Researcher: The target is a MORN repeat-containing protein from Clostridioides difficile.

Target sequence: DRDFIEDRREEIHRKDNKNNKNKSNNKKLKGEKVFKYDNGDLYKGEFVDGKKNGFGIYIFSSKEKYEGLWKDDKMHGIGKYTYRDGSIYTGEFKYGLKNGLGKLTYPNNDIYKGYFLDNKKNGKGVLYKNDGNKQAGIWEDDEQCKSLDFKDLNNNKINNVYQNRLNNNKLKV

Starting nanobody, numbered sequentially along the chain: QVQLVESGGGLVQAGGSLRLSCAASGFTVSDHIMAWYRQAPGKEREWVAAIADGIDLTKYADSVKGRFTISRDNAKNTVYLQMNSLKPEDTAVYYCYVLLDKPYWGQGTQVTVSA

Folding the sequences together gives this model.
Amino acid sequence: DRDFIEDRREEIHRKDNKNNKNKSNNKKLKGEKVFKYDNGDLYKGEFVDGKKNGFGIYIFSSKEKYEGLWKDDKMHGIGKYTYRDGSIYTGEFKYGLKNGLGKLTYPNNDIYKGYFLDNKKNGKGVLYKNDGNKQAGIWEDDEQCKSLDFKDLNNNKINNVYQNRLNNNKLKV
Amino acid sequence: QVQLVESGGGLVQAGGSLRLSCAASGFTVSDHIMAWYRQAPGKEREWVAAIADGIDLTKYADSVKGRFTISRDNAKNTVYLQMNSLKPEDTAVYYCYVLLDKPYWGQGTQVTVSA
């Protein structure tokens, strides 16, 4: 599990950096376009002032894919990222990083639903195991640091410090 | 064949409400990120709202946050945009949007908000 998370974090970060180098300086680019980059990447979507903005699909030469919102050439807003191993993240992105509420489906069909901070699981979440079991808890840096009863995810029986920590993670910009 | 058909537009006084519908065919709305855009006269088309697949997550443009709500009814394969507290600057053609193999747009529905 840790190996999957670290690998995905590095890959999405590398792809975001690669995407940033694949910029158009042609400020005439507007509206929906299909744009092929020299490195084999492909973008289908909107441009504003020569930068990817609005919805678009970006297909890396590695066959990884981002579908979602863009802001000034950065993955930003709601998006779906398909990893090389078939894992899929759907959720919030900020400046190229998974950040905020998201769902990560692993190749073995485990599913994490919860909060992310800069590509790492962080905050309240639930890991739905492929055998039907659920692991509700609090994550920090991709590791579950506390177990919770599933009912407590929607209840303030958890102390105020825990709720303030989750709210701060949700507000990260 | 992918189709998006918007309805629910019209003329409304400032402060009023409208609910736009987007009936989709050729794909399942609950499997994809769905969005609304709008285009005012003389302006570029702009994103308004989006709803994620598989998780309870919606996002809105700052200009409509708190007034508009995107939602979907999976049984009807339909996406909605509830627009409250409408302002004249909300006047635009509103488009439903999905990104599949390529971007797909509906035909648009006109919303006109009078002072």
């Amino acid at each position: 599990d840790r190996d999957f998370i670290e690998d995905r974090r590095e890959e999405i970060h590398r792809k975001d950096n690669k995407n940033n180098k694949n910029k158009s300086n042609n400020k005439k680019l507007k509206g929906e376009k299909v744009f092929k980059y020299d490195n084999g990447d492909l973008y289908k979507g909107e441009f504003v002032d020569g930068k990817k903005n609005g919805f678009g699909i970006y297909i890396f030469s590695s066959k990884e894919k981002y579908e979602g919102l863009w802001k000034d050439d950065k993955m930003h807003g709601i998006g779906k990222y398909t990893y090389r191993d078939g894992s899929i993240y759907t959720g919030e992105f900020k400046y190229g990083l998974k950040n905020g509420l998201g769902k990560l489906t692993y190749p073995n069909n485990d599913i994490y639903k919860g909060y992310f901070l800069d590509n790492k699981k962080n905050g309240k979440g639930v890991l739905y195991k492929n055998d039907g079991n659920k692991q509700a808890g609090i994550w920090e840096d991709d590791e579950q640091c506390k177990s919770l009863d599933f009912k407590d995810l929607n209840n303030n029986k958890i102390n105020n410090v825990y709720q303030n920590r989750l709210n701060n993670n949700k507000l990260k910009v | 064949q992918v189709q998006l058909v918007e309805s629910g537009g019209g003329l409304v006084q400032a402060g009023g409400s409208l609910r736009l519908s987007c009936a989709a065919s050729g794909f399942t709305v609950s499997d994809h990120i769905m969005a609304w855009y709008r285009q005012a006269p003389g302006k570029e088309r702009e994103w308004v709202a989006a709803i994620a697949d598989g998780i309870d997550l919606t996002k809105y443009a700052d200009s409509v946050k708190g007034r508009f709500t995107i939602s979907r009814d999976n049984a009807k394969n339909t996406v909605y945009l509830q627009m409250n507290s409408l302002k004249p600057e909300d006047t635009a053609v509103y488009y439903c949007y999905v990104l599949l193999d390529k971007p797909y747009w509906g035909q648009g529905t006109q919303v006109t908000v009078s002072a």

Modeller: All structures and outcomes here are computed predictions, with no experimental confirmation.

Researcher: What happens with the binder swaps A35M in CDR1, D56N in CDR2 and Y97H in CDR3?

Modeller: They are predicted to weaken binding sharply. Binder A35 and Y97 originally rest against target F55. In the shifted pose, M35 lies against target I78 and E92, H97 only grazes L69 and I78, and N56 loses a faint contact with L101. Binder I33 also leaves F55, and Y37 loses its hydrogen bond to that residue's backbone and its packing on target E46. Disrupted packing around F55 is a likely cause.

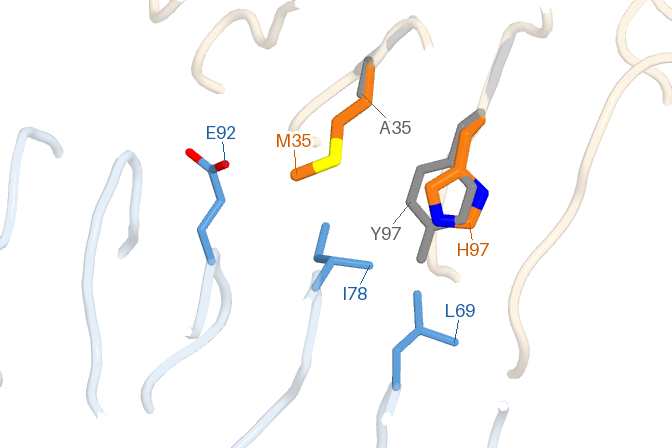
A35M and Y97H near target L69, I78 and E92, with old side chains in gray overlaid on the new pose, new ones in orange and target residues in blue. Here and below, any dashes link polar atoms that lie close in one sampled model; the discussion ignores those that don't recur across predictions.

Researcher: What about D53S with I55T, both in CDR2?

Modeller: The modelled interface deteriorates badly. Binder D53 forms a salt bridge with target K80, whereas serine just brushes T90. Binder I55 lies across target L101, G102 and K103, while the smaller, more polar threonine finds no lasting partner. Losing that hydrophobic cover may matter, though this variant cannot separate the swaps.

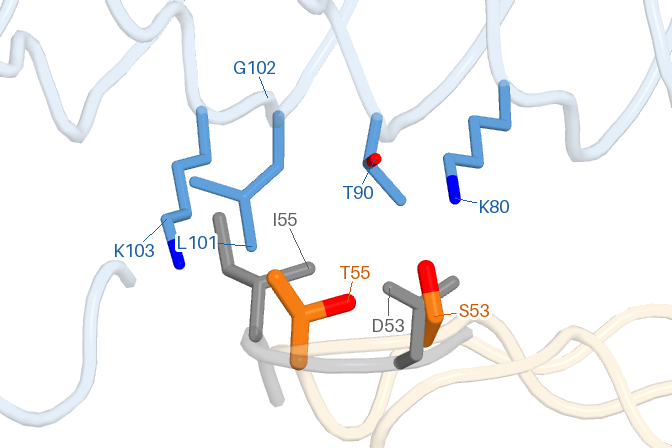
D53S and I55T with target K80, T90, L101, G102 and K103.

Researcher: How do Y97P and L99M fare in CDR3?

Modeller: This variant underperforms in silico. The binder docks differently: position 97 trades target F55 for I78, and position 99 leaves target I57, keeps E67 and reaches I78, G79, K80 and T90. The new packing apparently does not make up for the old arrangement.

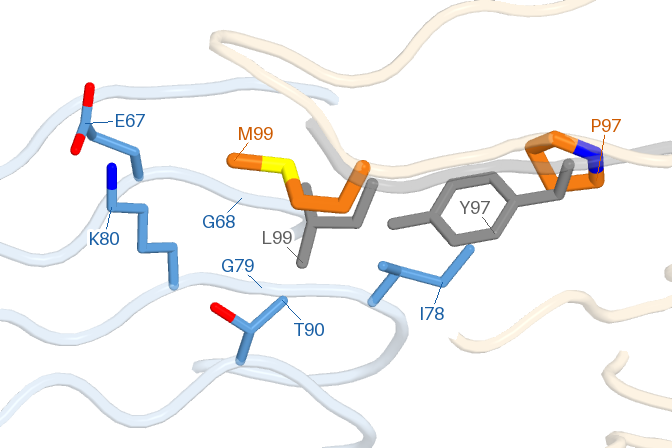
Y97P and L99M, overlaid in the new pose, with target E67, I78, K80 and T90.

Researcher: And A52Y in CDR2 together with Y97E?

Modeller: They are predicted to destabilize the complex severely. In the parent sequence, binder A52 sits against target I78, and Y97 against F55. The variant cannot be placed reliably, so its contacts are unknown. Tyrosine may crowd a space that fits alanine, and glutamate may be a poor neighbour for a phenyl ring.

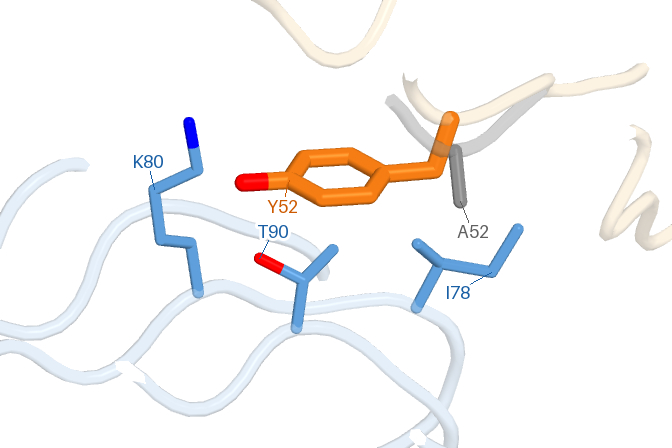
A52Y, superimposed on the parent's pose, with target I78, K80 and T90.

Researcher: What does D56L do alone?

Modeller: Predicted binding becomes much weaker. Binder D56 only skims target L101, and after a shift in pose, leucine only skims K157 and N160. Such faint contacts don't explain the loss, although this position may prefer a polar side chain.

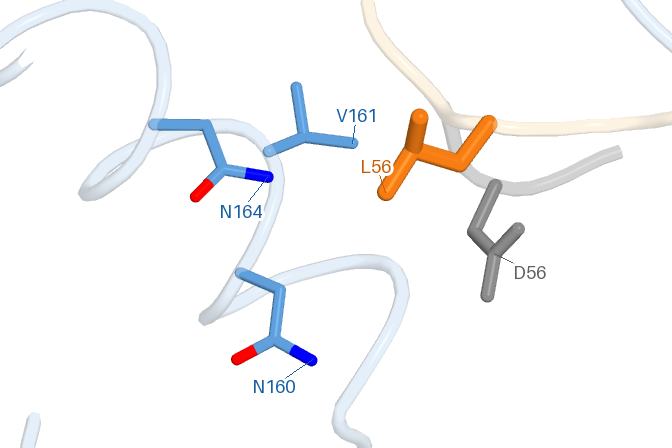
D56L, overlaid in the new pose, with target N160, V161 and N164.

Researcher: Suppose L57P in CDR2 is paired with Y97F.

Modeller: The modelled interface deteriorates. Binder L57 nestles against target I78, G91 and E92, but proline, in a different pose, hardly reaches L101. Binder F97 keeps an aromatic ring yet meets target I78 instead of F55. Proline could cost both packing and backbone shape, but tyrosine's missing hydroxyl could contribute too.

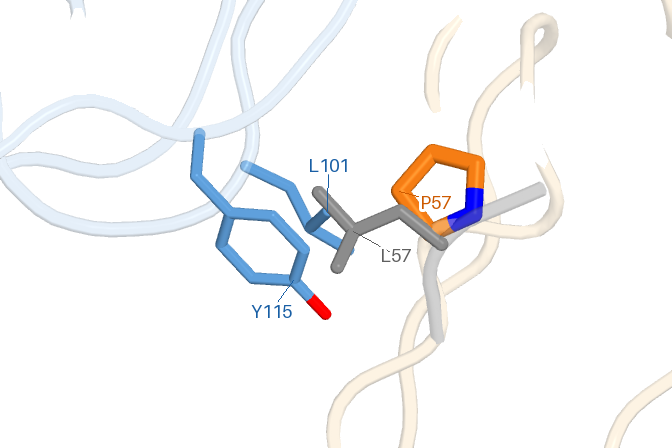
L57P, overlaid in the new pose, with target L101 and Y115.

Researcher: What about a swap in each CDR: I33L, D53K and L99K?

Modeller: That combination underperforms heavily in silico. In the parent, binder I33 covers target F55, I78 and G79, D53 pairs with K80, and L99 contacts I57 and E67. No dependable pose emerges for the variant. Lysine at 53 might repel target K80, while the other swaps could disturb nonpolar packing.

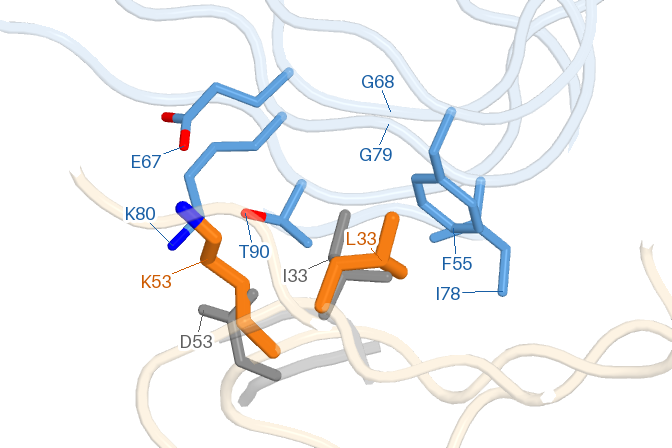
I33L and D53K, superimposed on the parent's pose, with target F55, I78, G79 and K80.

Researcher: And I33V and D53R, with P103Y in CDR3?

Modeller: These are predicted to destabilize the complex greatly. The pose is again too uncertain to read. Valine shortens the side chain that meets target F55 and I78, and arginine could bring positive charge near K80, so either might hurt. Binder P103 has only a glancing contact with target E32, leaving tyrosine's role unclear.

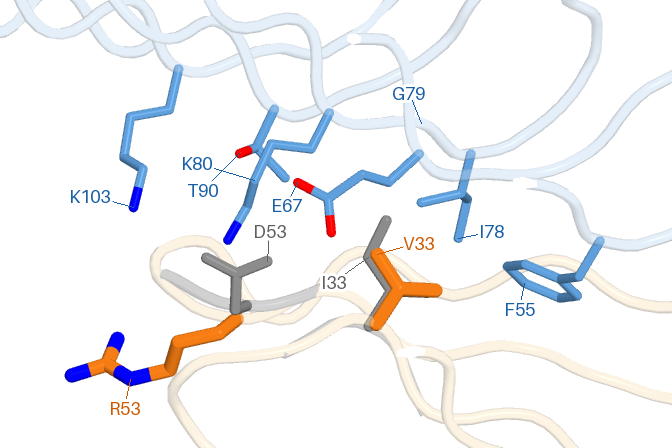
I33V and D53R, superimposed on the parent's pose, with target F55, I78, G79 and K80.

Researcher: What comes of G54Y in CDR2 with Y97V?

Modeller: Binding is predicted to weaken, so the starting nanobody remains the parent sequence. The backbone hydrogen bond from binder G54 to target K113 gives way to tyrosine packing against K103 and K113. Binder V97 still meets target F55, and D53 gains contact with T90. The contacts give no clear explanation, but glycine's flexibility or the larger ring at 97 may be missed.

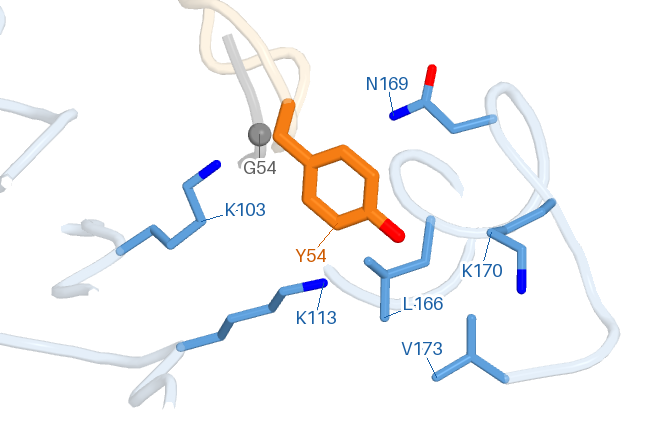
G54Y, overlaid in the new pose, with target K103, K113 and nearby residues.

Researcher: How does D53P do by itself?

Modeller: It is predicted to strengthen binding, and this variant becomes the parent sequence. The salt bridge to target K80 disappears, and proline settles against target T90. That charge pair is therefore dispensable in the model. Proline's ring may suit threonine's methyl group while holding CDR2 in a favorable shape.

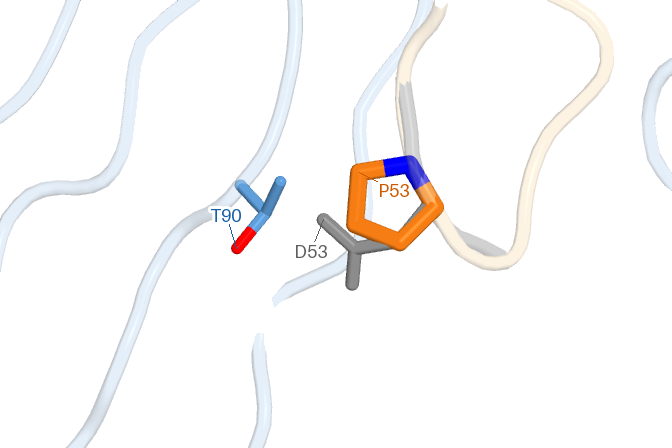
D53P, overlaid in the new pose, beside target T90.

Researcher: On that parent, what do I33Y and Y97M do?

Modeller: The modelled interface deteriorates markedly. The binder adopts another pose, with both positions off target F55. Binder Y33 lies against target I78 and E92 and hydrogen-bonds to the latter, while M97 also meets I78. The added hydrogen bond seems a poor exchange for the fit around F55.

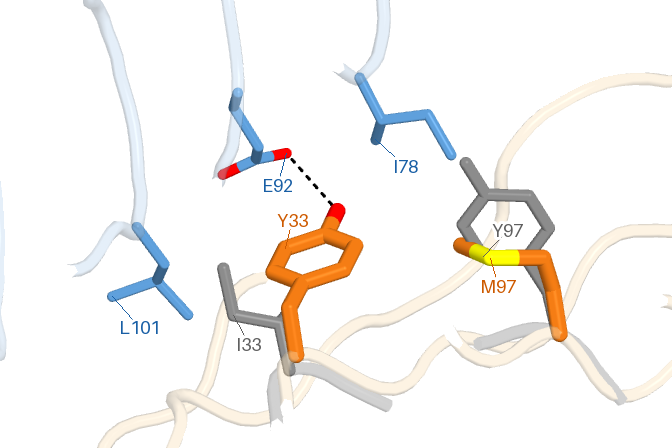
I33Y and Y97M, overlaid in the new pose, with target I78, E92 and L101.

Researcher: What about G54A combined with D56N?

Modeller: The pair underperforms by a wide margin in silico. Binder A54 lacks glycine's backbone hydrogen bond to target K113 and merely brushes K103 and K113, while N56 drifts off L101. The pose shifts, and the binder's framework W47 loses target F55. Even an added methyl group might disturb this loop, but this variant alone cannot assign blame.

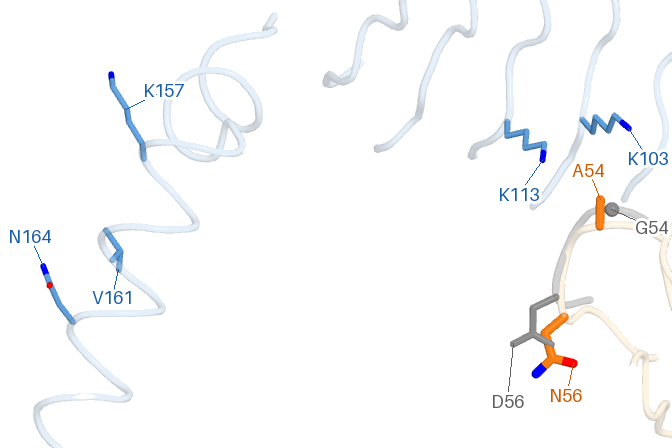
G54A and D56N with target K103, K113, K157, V161 and N164.

Researcher: And D56N on its own?

Modeller: Predicted binding is essentially unchanged, and the parent sequence keeps D56. Asparagine, similar in size and still polar, grazes target L101 just as aspartate does, so the charge seems unnecessary. This points to G54A, alone or in combination, as the trouble in the previous variant.

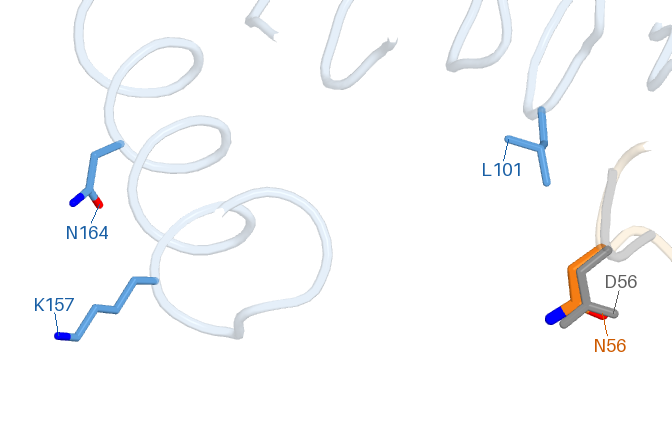
D56N with target L101, K157 and N164.

Researcher: What follows from K102G and P103H in CDR3?

Modeller: They are predicted to stabilize the complex, and both join the parent sequence. In the outgoing parent, binder P103 rests on target E32. Histidine hydrogen-bonds to the backbone of target K44 and lies against F55, G56 and I57. Binder position 102 exchanges a light touch on K44 for one on I57. Histidine's flat, polar ring plausibly suits this mixed surface, and glycine may relieve repulsion between lysines, but neither swap is isolated.

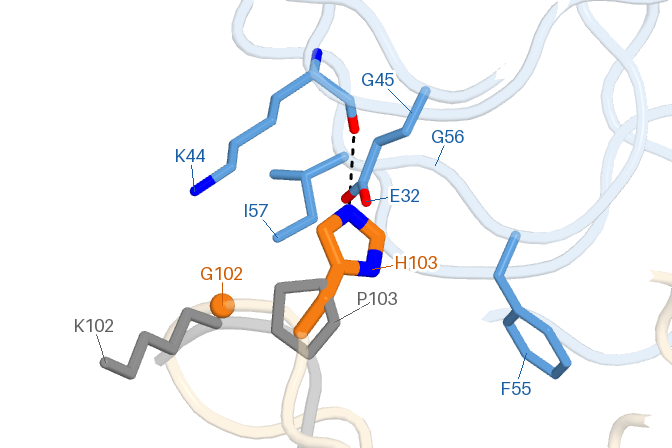
K102G and P103H with target E32, K44, F55, G56 and I57.

Researcher: How about S30N in CDR1 with L100K and D101G in CDR3?

Modeller: The modelled interface improves, and all three swaps are kept. Binder D101 scarcely reaches target I57, whereas G101 makes a backbone hydrogen bond to target E67. Binder position 100 only brushes E67 before and after, and position 30 has no stable contact either way. Removing an acid and adding a lysine near that glutamate may help the loop approach, though the credit belongs to the set.

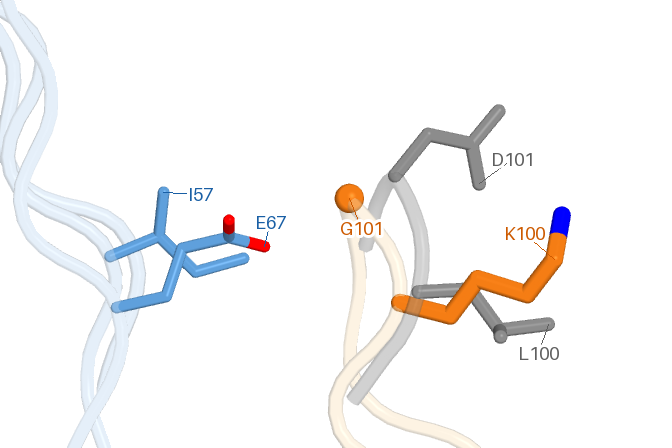
L100K and D101G with target I57 and E67.

Researcher: Which design is best overall?

Modeller: The one carrying S30N, D53P, L100K, D101G, K102G and P103H. It far outperforms the starting nanobody in silico, and its interface is predicted with confidence.

Final sequence: QVQLVESGGGLVQAGGSLRLSCAASGFTVNDHIMAWYRQAPGKEREWVAAIAPGIDLTKYADSVKGRFTISRDNAKNTVYLQMNSLKPEDTAVYYCYVLKGGHYWGQGTQVTVSA

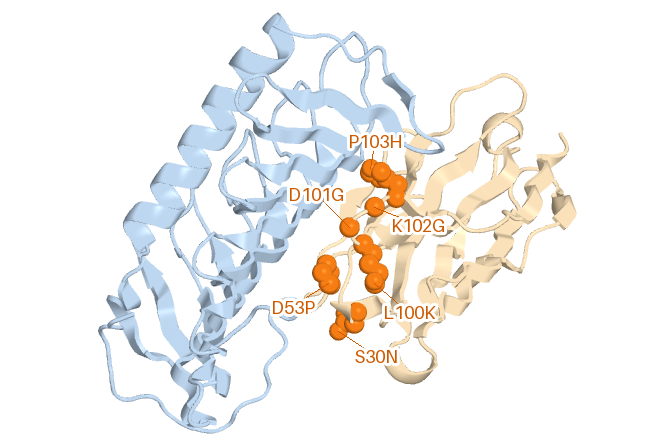
The whole final complex, with the target pale blue, the binder pale orange and side chains that differ from the start as orange spheres.

Researcher: What does this target want from a binder?

Modeller: The predictions favor hydrophobic and aromatic cover around target F55 and I78. Binder I33, A35, Y37, W47, Y97, L99 and H103 surround F55, while I33, A52, L57 and K59 meet I78. Binder I55 extends the nonpolar packing to target L101, and proline at 53 fits against T90.

Polar contacts complete the site. Binder Y37 hydrogen-bonds to target E46, binder K59 pairs with target E92, and binder H103 bonds to the backbone of target K44. Glycines at 101 and 102 belong to the favored CDR3, where the backbone of 101 reaches target E67. In CDR2, the predictions support keeping glycine at 54 and a small polar residue at 56.

They argue against leucine at 56 and against changes that pull the binder off F55. Bulk at 35 or 52, positive charge at 53, threonine at 55, proline at 57 and replacements for I33, Y97 or L99 also look risky, although each appears only alongside other swaps.